# A minibinder against pig salivary lipocalin

Target, salivary lipocalin: MKLLLLLCLGLTLASSHKEAGQDVVTSNFDASKIAGEWYSILLASDAKENIEENGSMRVFVEHIRVLDNSSLAFKFQRKVNGECTDFYAVCDKVGDGVYTVAYYGENKFRLLEVNYSDYVILHLVNVNGDKTFQLMEFYGRKPDVEPKLKDKFVEICQQYGIIKENIIDLTKIDRCFQLRGSGGVQESSAE

Starting binder: MDLRDDDGRPARVGLIQLLRRDDPDGEFIDVFLVERPDGSRVVADGRERDPDDVERYAFYRRLSPAERARLLRHLRALREIFEEERR

Structure prediction before any mutation:
Amino acid sequence: MKLLLLLCLGLTLASSHKEAGQDVVTSNFDASKIAGEWYSILLASDAKENIEENGSMRVFVEHIRVLDNSSLAFKFQRKVNGECTDFYAVCDKVGDGVYTVAYYGENKFRLLEVNYSDYVILHLVNVNGDKTFQLMEFYGRKPDVEPKLKDKFVEICQQYGIIKENIIDLTKIDRCFQLRGSGGVQESSAE
Amino acid sequence: MDLRDDDGRPARVGLIQLLRRDDPDGEFIDVFLVERPDGSRVVADGRERDPDDVERYAFYRRLSPAERARLLRHLRALREIFEEERR
């Protein structure tokens, strides 16, 4: 029994909302400005097996399109039997910065923080039968980002109950860059 | 399914959606739109299907009405993307 009598005074709620609500929520979301080239920088989950090698969520985003019906189409790479492969998935909009996608279960994700010219942080909940897990992703417009932003991502993950050991810095592994059409890190100085 | 031709050229693979079955085991079916290097296309769910005739197949008929509609919308979107990227 026991309740659950939440005599937890508002102090806990007030302290928990102060920092997260103001810095991580984007108002006036404009999906057209998240289109284009992105790089997967950081990946985290409370179900570590999904982001480890061969995990279904170990994906490397290349490009986002905004479709005429406001859906998003993601182009990403994933290793299948050790081999980099191009994939596309369509995500349906259910709110400003909130989308669903069927991918190894039903997923609902929200863009927690958006800097259209720099980075995106998104939080995703996967439901698969009676199992559920969280995923946190950091995308950058460039192949890497400054340490300060990586520290911010870690802090946000911890606020969602994802421990630091379950955070992967994808810049330290093969992200299938050879498949990217825009060239990514192949920026040529051949001028 | 064979994702490379005899010359080693890769197919393009669009994941339309991971479909949930209405069965006791709760198995999902991944449905893919695959474009081969020669430009031909199939819908794959473990077997190669005609993308213009998806409604004929048993996997489609096991879907709920909402899942069917989502599949068809996503299939159309992926086809349009593949057309735009074809050069």
């Amino acid at each position: 029994m026991k309740l659950l009598l939440l005599l937890c005074l508002g102090l806990t709620l007030a302290s928990s909302h102060k920092e997260a609500g103001q810095d991580v929520v984007t108002s006036n979301f404009d999906a057209s400005k998240i289109a284009g080239e992105w790089y997967s920088i950081l990946l985290a989950s409370d179900a570590k097996e999904n982001i480890e090698e061969n995990g279904s969520m170990r994906v490397f985003v290349e490009h986002i399109r905004v479709l005429d019906n406001s859906s998003l189409a993601f182009k990403f790479q994933r290793k299948v039997n050790g081999e980099c492969t191009d994939f596309y998935a369509v995500c349906d909009k259910v709110g400003d910065g909130v989308y669903t996608v069927a991918y190894y279960g039903e997923n609902k994700f929200r863009l927690l923080e958006v800097n259209y010219s720099d980075y995106v942080i998104l939080h995703l909940v996967n439901v698969n039968g009676d199992k559920t897990f969280q995923l946190m992703e950091f995308y950058g417009r460039k192949p890497d980002v400054e340490p300060k932003l990586k520290d911010k991502f870690v802090e946000i993950c911890q606020q969602y109950g994802i421990i630091k050991e379950n955070i992967i810095d994808l810049t330290k592994i093969d992200r299938c860059f050879q498949l990217r059409g825009s060239g990514g890190v192949q920026e040529s100085s051949a001028e | 399914m064979d994702l490379r031709d005899d010359d080693g050229r890769p197919a393009r693979v669009g994941l339309i959606q991971l479909l949930r079955r209405d069965d006791p085991d709760g198995e999902f079916i991944d449905v893919f739109l695959v474009e081969r290097p020669d430009g031909s296309r199939v819908v794959a769910d473990g077997r190669e299907r005609d993308p213009d005739d998806v409604e004929r197949y048993a996997f489609y008929r096991r879907l709920s009405p909402a899942e069917r509609a989502r599949l068809l919308r996503h299939l159309r979107a992926l086809r349009e993307i593949f057309e735009e990227e074809r050069r």

All structures, and all verdicts on whether a mutation helped or hurt binding, were computed rather than measured.

## The second helix and nearby positions

P51V + H74Q left predicted binding about unchanged. Binder position 51 lay away from the interface. H74, on the second helix, had packed against target V90 and hydrogen-bonded to D92. Glutamine bonded to the V90 backbone instead, apparently a fair exchange. The starting design was kept.

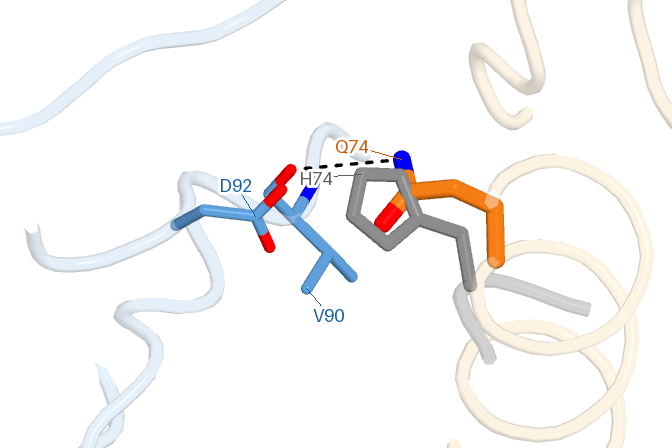
H74Q beside target V90 and D92, with the old side chain gray, the new one orange and target residues blue. In every panel, a dashed line is a polar contact in that particular model; the text counts only contacts that most of the models share.

L15I + F32A + R73G + E84Q sharply reduced predicted binding, and the complex could not be modelled reliably. On the binder's first strand, L15 had paired backbones with target Y88 and touched Y103, while R73 had formed a salt bridge with target D92. Glycine removes that charge and can destabilize a helix, though any of the mutations might have contributed.

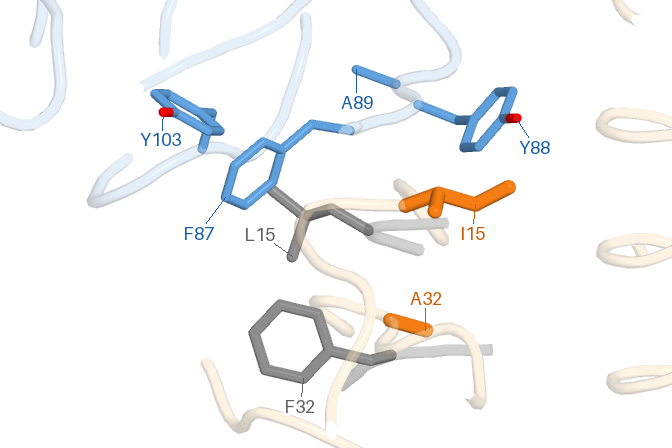
L15I and F32A with target F87, Y88, A89 and Y103.

A77F + E85Y gave a poorer predicted binder. F77 reached target L67, N69 and V90. Just past the helix, Y85 gained a hydrogen bond to target H63 but lacked the glutamate's salt bridge to R65 and hydrogen bond to Y88. The lost polar pairing may have outweighed the added packing.

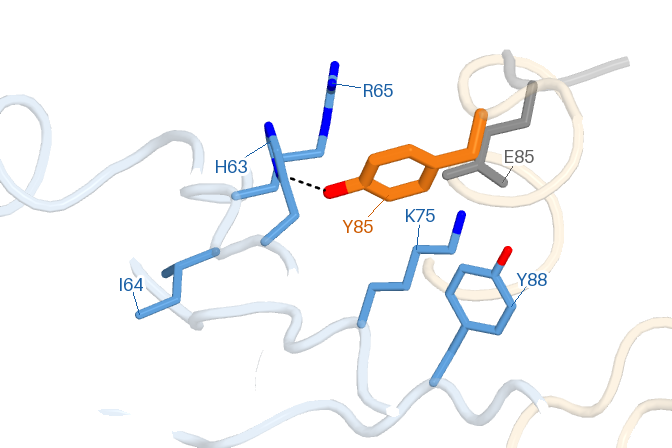
E85Y among target H63, R65, K75 and Y88.

## The strands and target residues 102–105

L3V + L15F improved predicted binding and became the best design so far. Binder position 3 had no stable contact either way. F15 kept the backbone bond to target Y88 and, as the binder shifted, packed against Y104 as well as Y103. A larger aromatic side chain probably suited this tyrosine-rich patch.

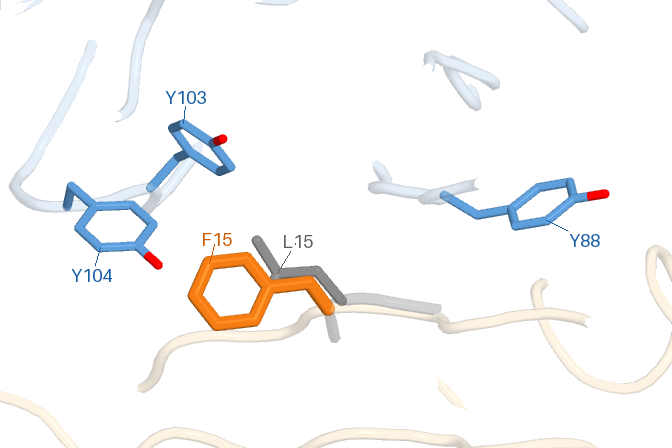
L15F with target Y88, Y103 and Y104.

With F28M + R70S + R73D, computed binding fell steeply. F28, on the second strand, had rested on target G105 and E106, and R73 had paired with D92. The binder moved, and none of the new residues held a contact. Replacing arginines with serine and aspartate near an acidic surface was a plausible cause.

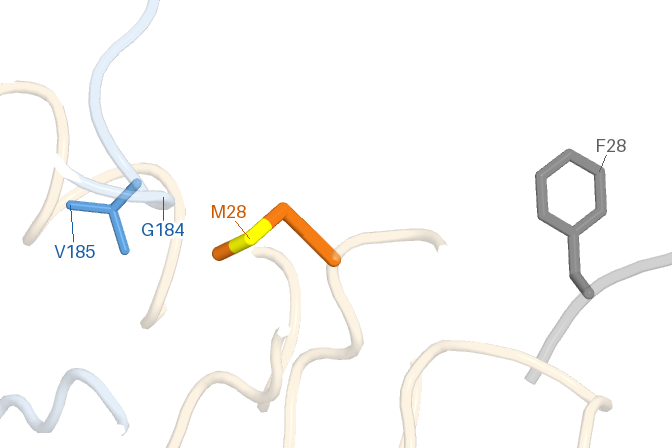
F28M with target G184 and V185, the old binder overlaid on the new pose.

G14V + Q17F produced a much poorer predicted binder. Q17 had touched target A102 and Y103 and hydrogen-bonded to the Y104 backbone, which a phenylalanine side chain cannot do. The binder shifted, F17 landed on target Y88, and binder V13 and F15 lost their backbone bonds to that residue. Either added bulk could have upset the strand pairing.

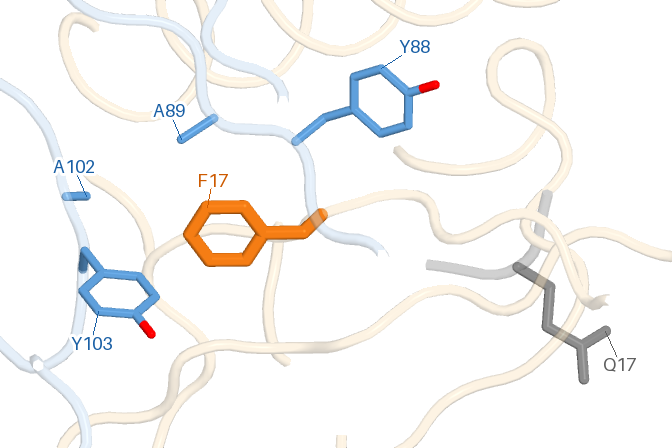
Q17F with target Y88, A102 and Y103, the old binder overlaid on the new pose.

Computed binding went up with L18S + D30N + A69R, and this variant became the best design so far. None of these positions had held a steady contact. Now S18 lay against target Y104 and G105 and hydrogen-bonded to the G105 backbone, N30 packed on Y104, and R69 stayed free. Small, neutral polar side chains seemed to fit this loop, even though binder Q17 gave up its bond there.

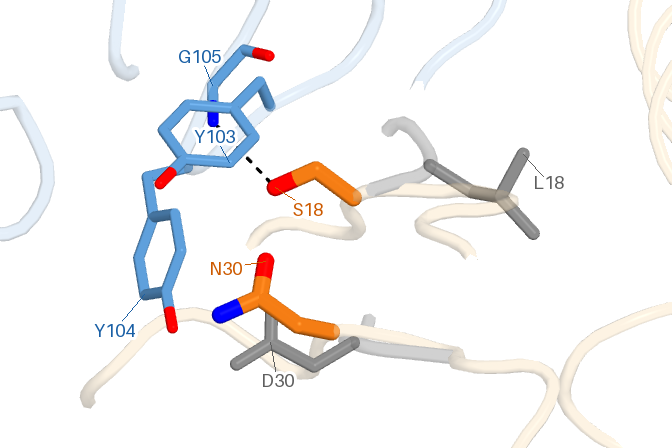
L18S and D30N beside target Y103, Y104 and G105, the old binder overlaid on the new pose.

S18L + N30P + E85A reduced predicted binding greatly, leaving no trustworthy model of the complex. The variant replaced both new loop contacts and removed the glutamate that had engaged target R65 and Y88. Proline may also have distorted the binder's second strand.

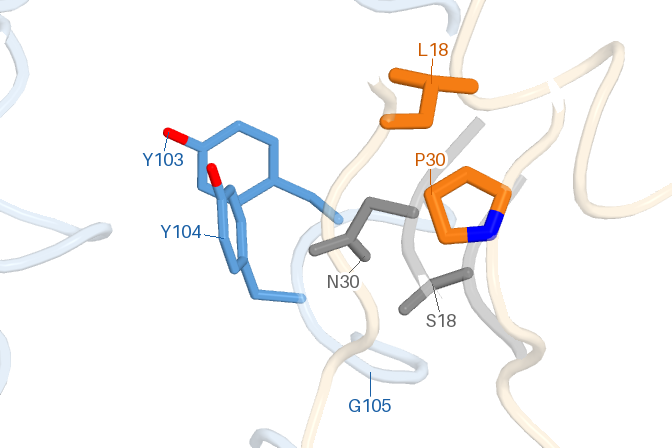
S18L and N30P near target Y103, Y104 and G105, the variant overlaid on the earlier design's pose.

F15L + S18L + H74Q + E83R also sent computed binding far down. L15 kept its backbone bond and target Y103 but lost A102 and Y104. L18 made no lasting contact, binder N30 left Y104, and binder position 83 remained unengaged. Since H74Q had been tolerated earlier, the loosened hold on the target's loop was the likelier explanation.

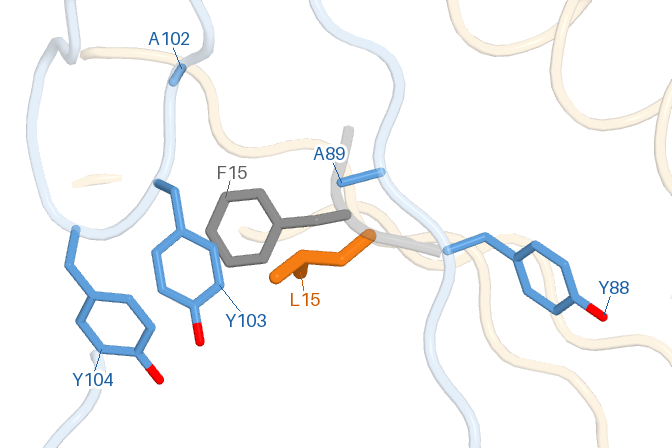
F15L with target Y88, A102, Y103 and Y104.

For F15R + E84Q, predicted binding was much reduced, and no dependable placement emerged. Arginine put a charge where F15 had nestled against target A102, Y103 and Y104, probably a poor match. Glutamine also removed the charge behind a salt bridge that binder E84 had by then formed with target R65.

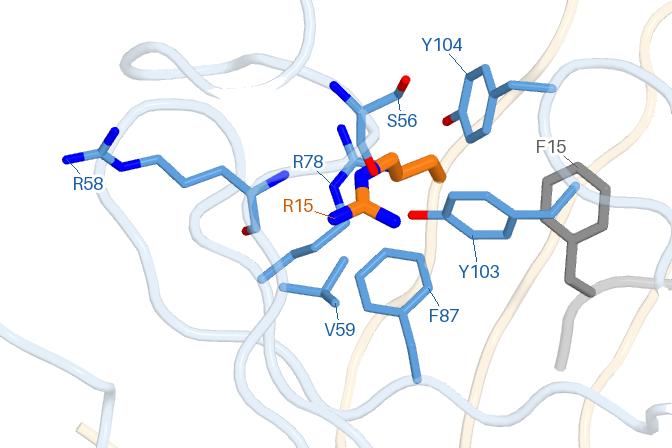
F15R near target R58, F87, Y103 and Y104, the variant overlaid on the earlier design's pose.

## The second strand and the helix face

F28Q + H74Q + L78I made little difference to predicted binding, so the best design so far stood. Q28 still touched target Y104 and N128 and hydrogen-bonded to the G105 backbone, suggesting that no ring was needed there. Q74 again traded target D92 for the V90 backbone, while I78 kept Y88 but lost V90.

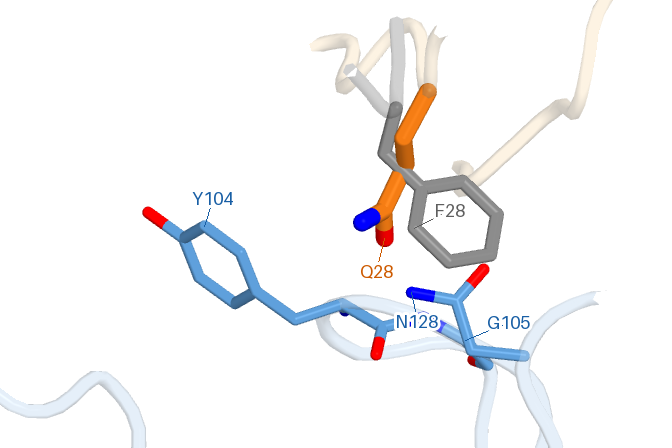
F28Q with target Y104, G105 and N128.

Q17F + H74Q + L78V + I81V was a far poorer predicted binder, with no reliable bound structure. L78 had covered target Y88 and V90, and I81 had leaned on Y88. The shorter valines may have left that surface underfilled, but Q17F had also appeared in an earlier steep drop.

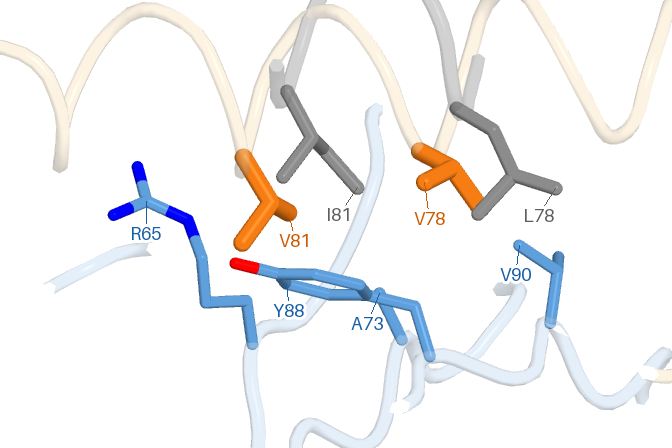
I81V and L78V with target R65, A73, Y88 and V90.

Computed binding dropped heavily with F28Y + F32W + R70Y + L78F. Y28 hydrogen-bonded to target N128 but left Y104 and G105, and W32 found no steady partner. Y70 exchanged a salt bridge with target E106 for contact with A102. F78 added target A89, while binder H74 lost its bond to D92. The extra aromatic bulk apparently did not repay the lost contacts with these acids and the loop.

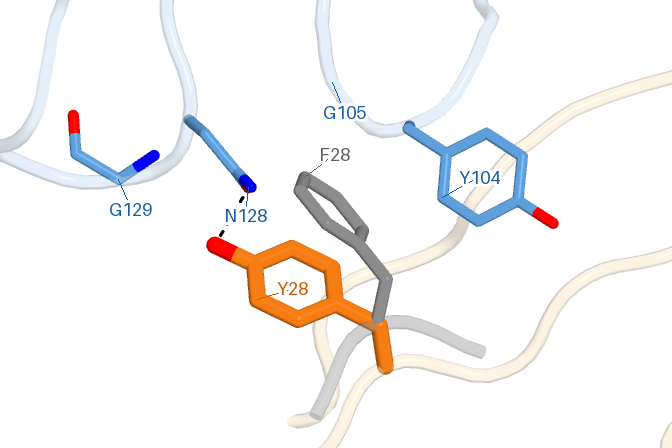
F28Y with target Y104, G105, N128 and G129.

R4D + I81E + E85A reduced predicted binding. D4 lost the arginine's contact with target E83. E81 formed a salt bridge with target R65, but binder E84 lost its own, and A85 could only pack against Y88. Moving the acid to position 81 did not appear to replace the original arrangement.

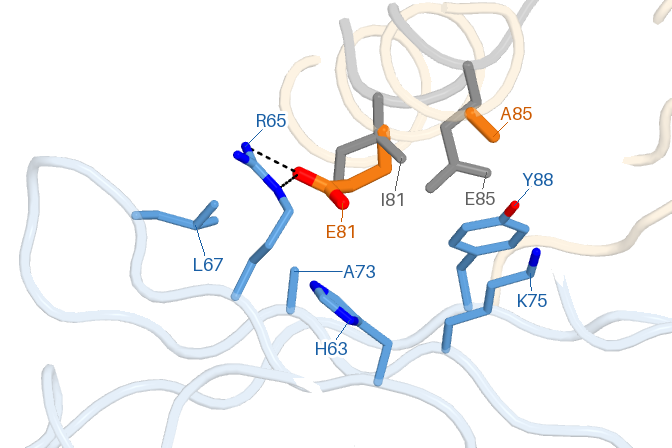
I81E and E85A among target R65, A73, K75 and Y88.

A11P + I16L + F28Q + A77S yielded a better predicted binder and was carried forward. P11, L16 and S77 only grazed the target, like the residues they replaced. Q28 swapped the ring's packing for a hydrogen bond to target N128, and binder F32 settled onto Y104. F28Q had earlier been part of a neutral variant, so the contacts did not single out a cause.

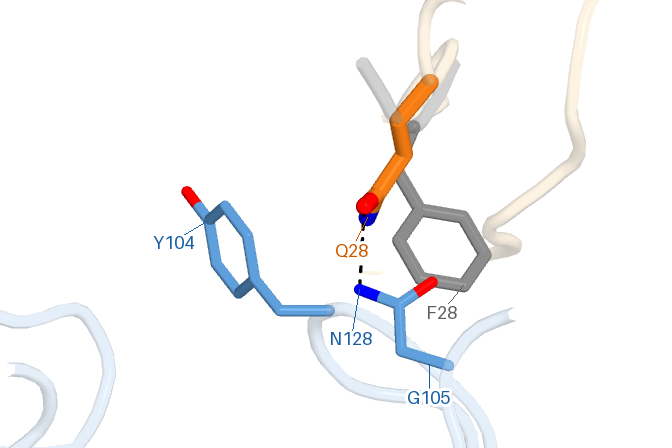
F28Q beside target Y104, G105 and N128.

## The whole interface

That variant was the best overall, with predicted binding greatly improved over the start. It carried L3V, A11P, L15F, I16L, L18S, F28Q, D30N, A69R and A77S.

Final binder: MDVRDDDGRPPRVGFLQSLRRDDPDGEQINVFLVERPDGSRVVADGRERDPDDVERYAFYRRLSPAERRRLLRHLRSLREIFEEERR

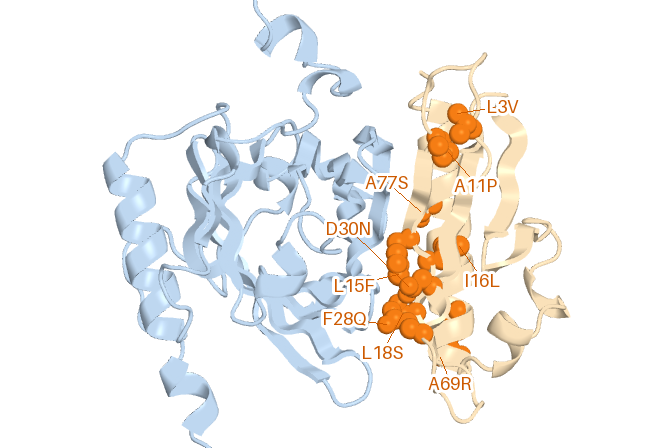
The final complex, with the target pale blue, the binder pale orange and side chains that differ from the start as orange spheres.

The predictions favor a binder strand whose positions 13 and 15 pair backbones with target D86 and Y88, with phenylalanine at 15 against A102, Y103 and Y104. Around that loop, they favor serine at 18 bonding to the target backbone and N30 and F32 resting on Y104. Binder R20 and Q28 bond to nearby target N128.

Along the helix, they favor hydrophobic L78, I81 and F82 over target Y88, flanked by complementary charges: binder R70 with target E106, R73 with D92, and E84 and E85 with R65. Position 74 accepted histidine or glutamine beside target V90.

Though most mutations were tested only in combination, the predictions argue against removing those charges, shrinking or charging position 15, putting phenylalanine at 17 or leucine at 18, and adding aromatic bulk at the expense of salt bridges.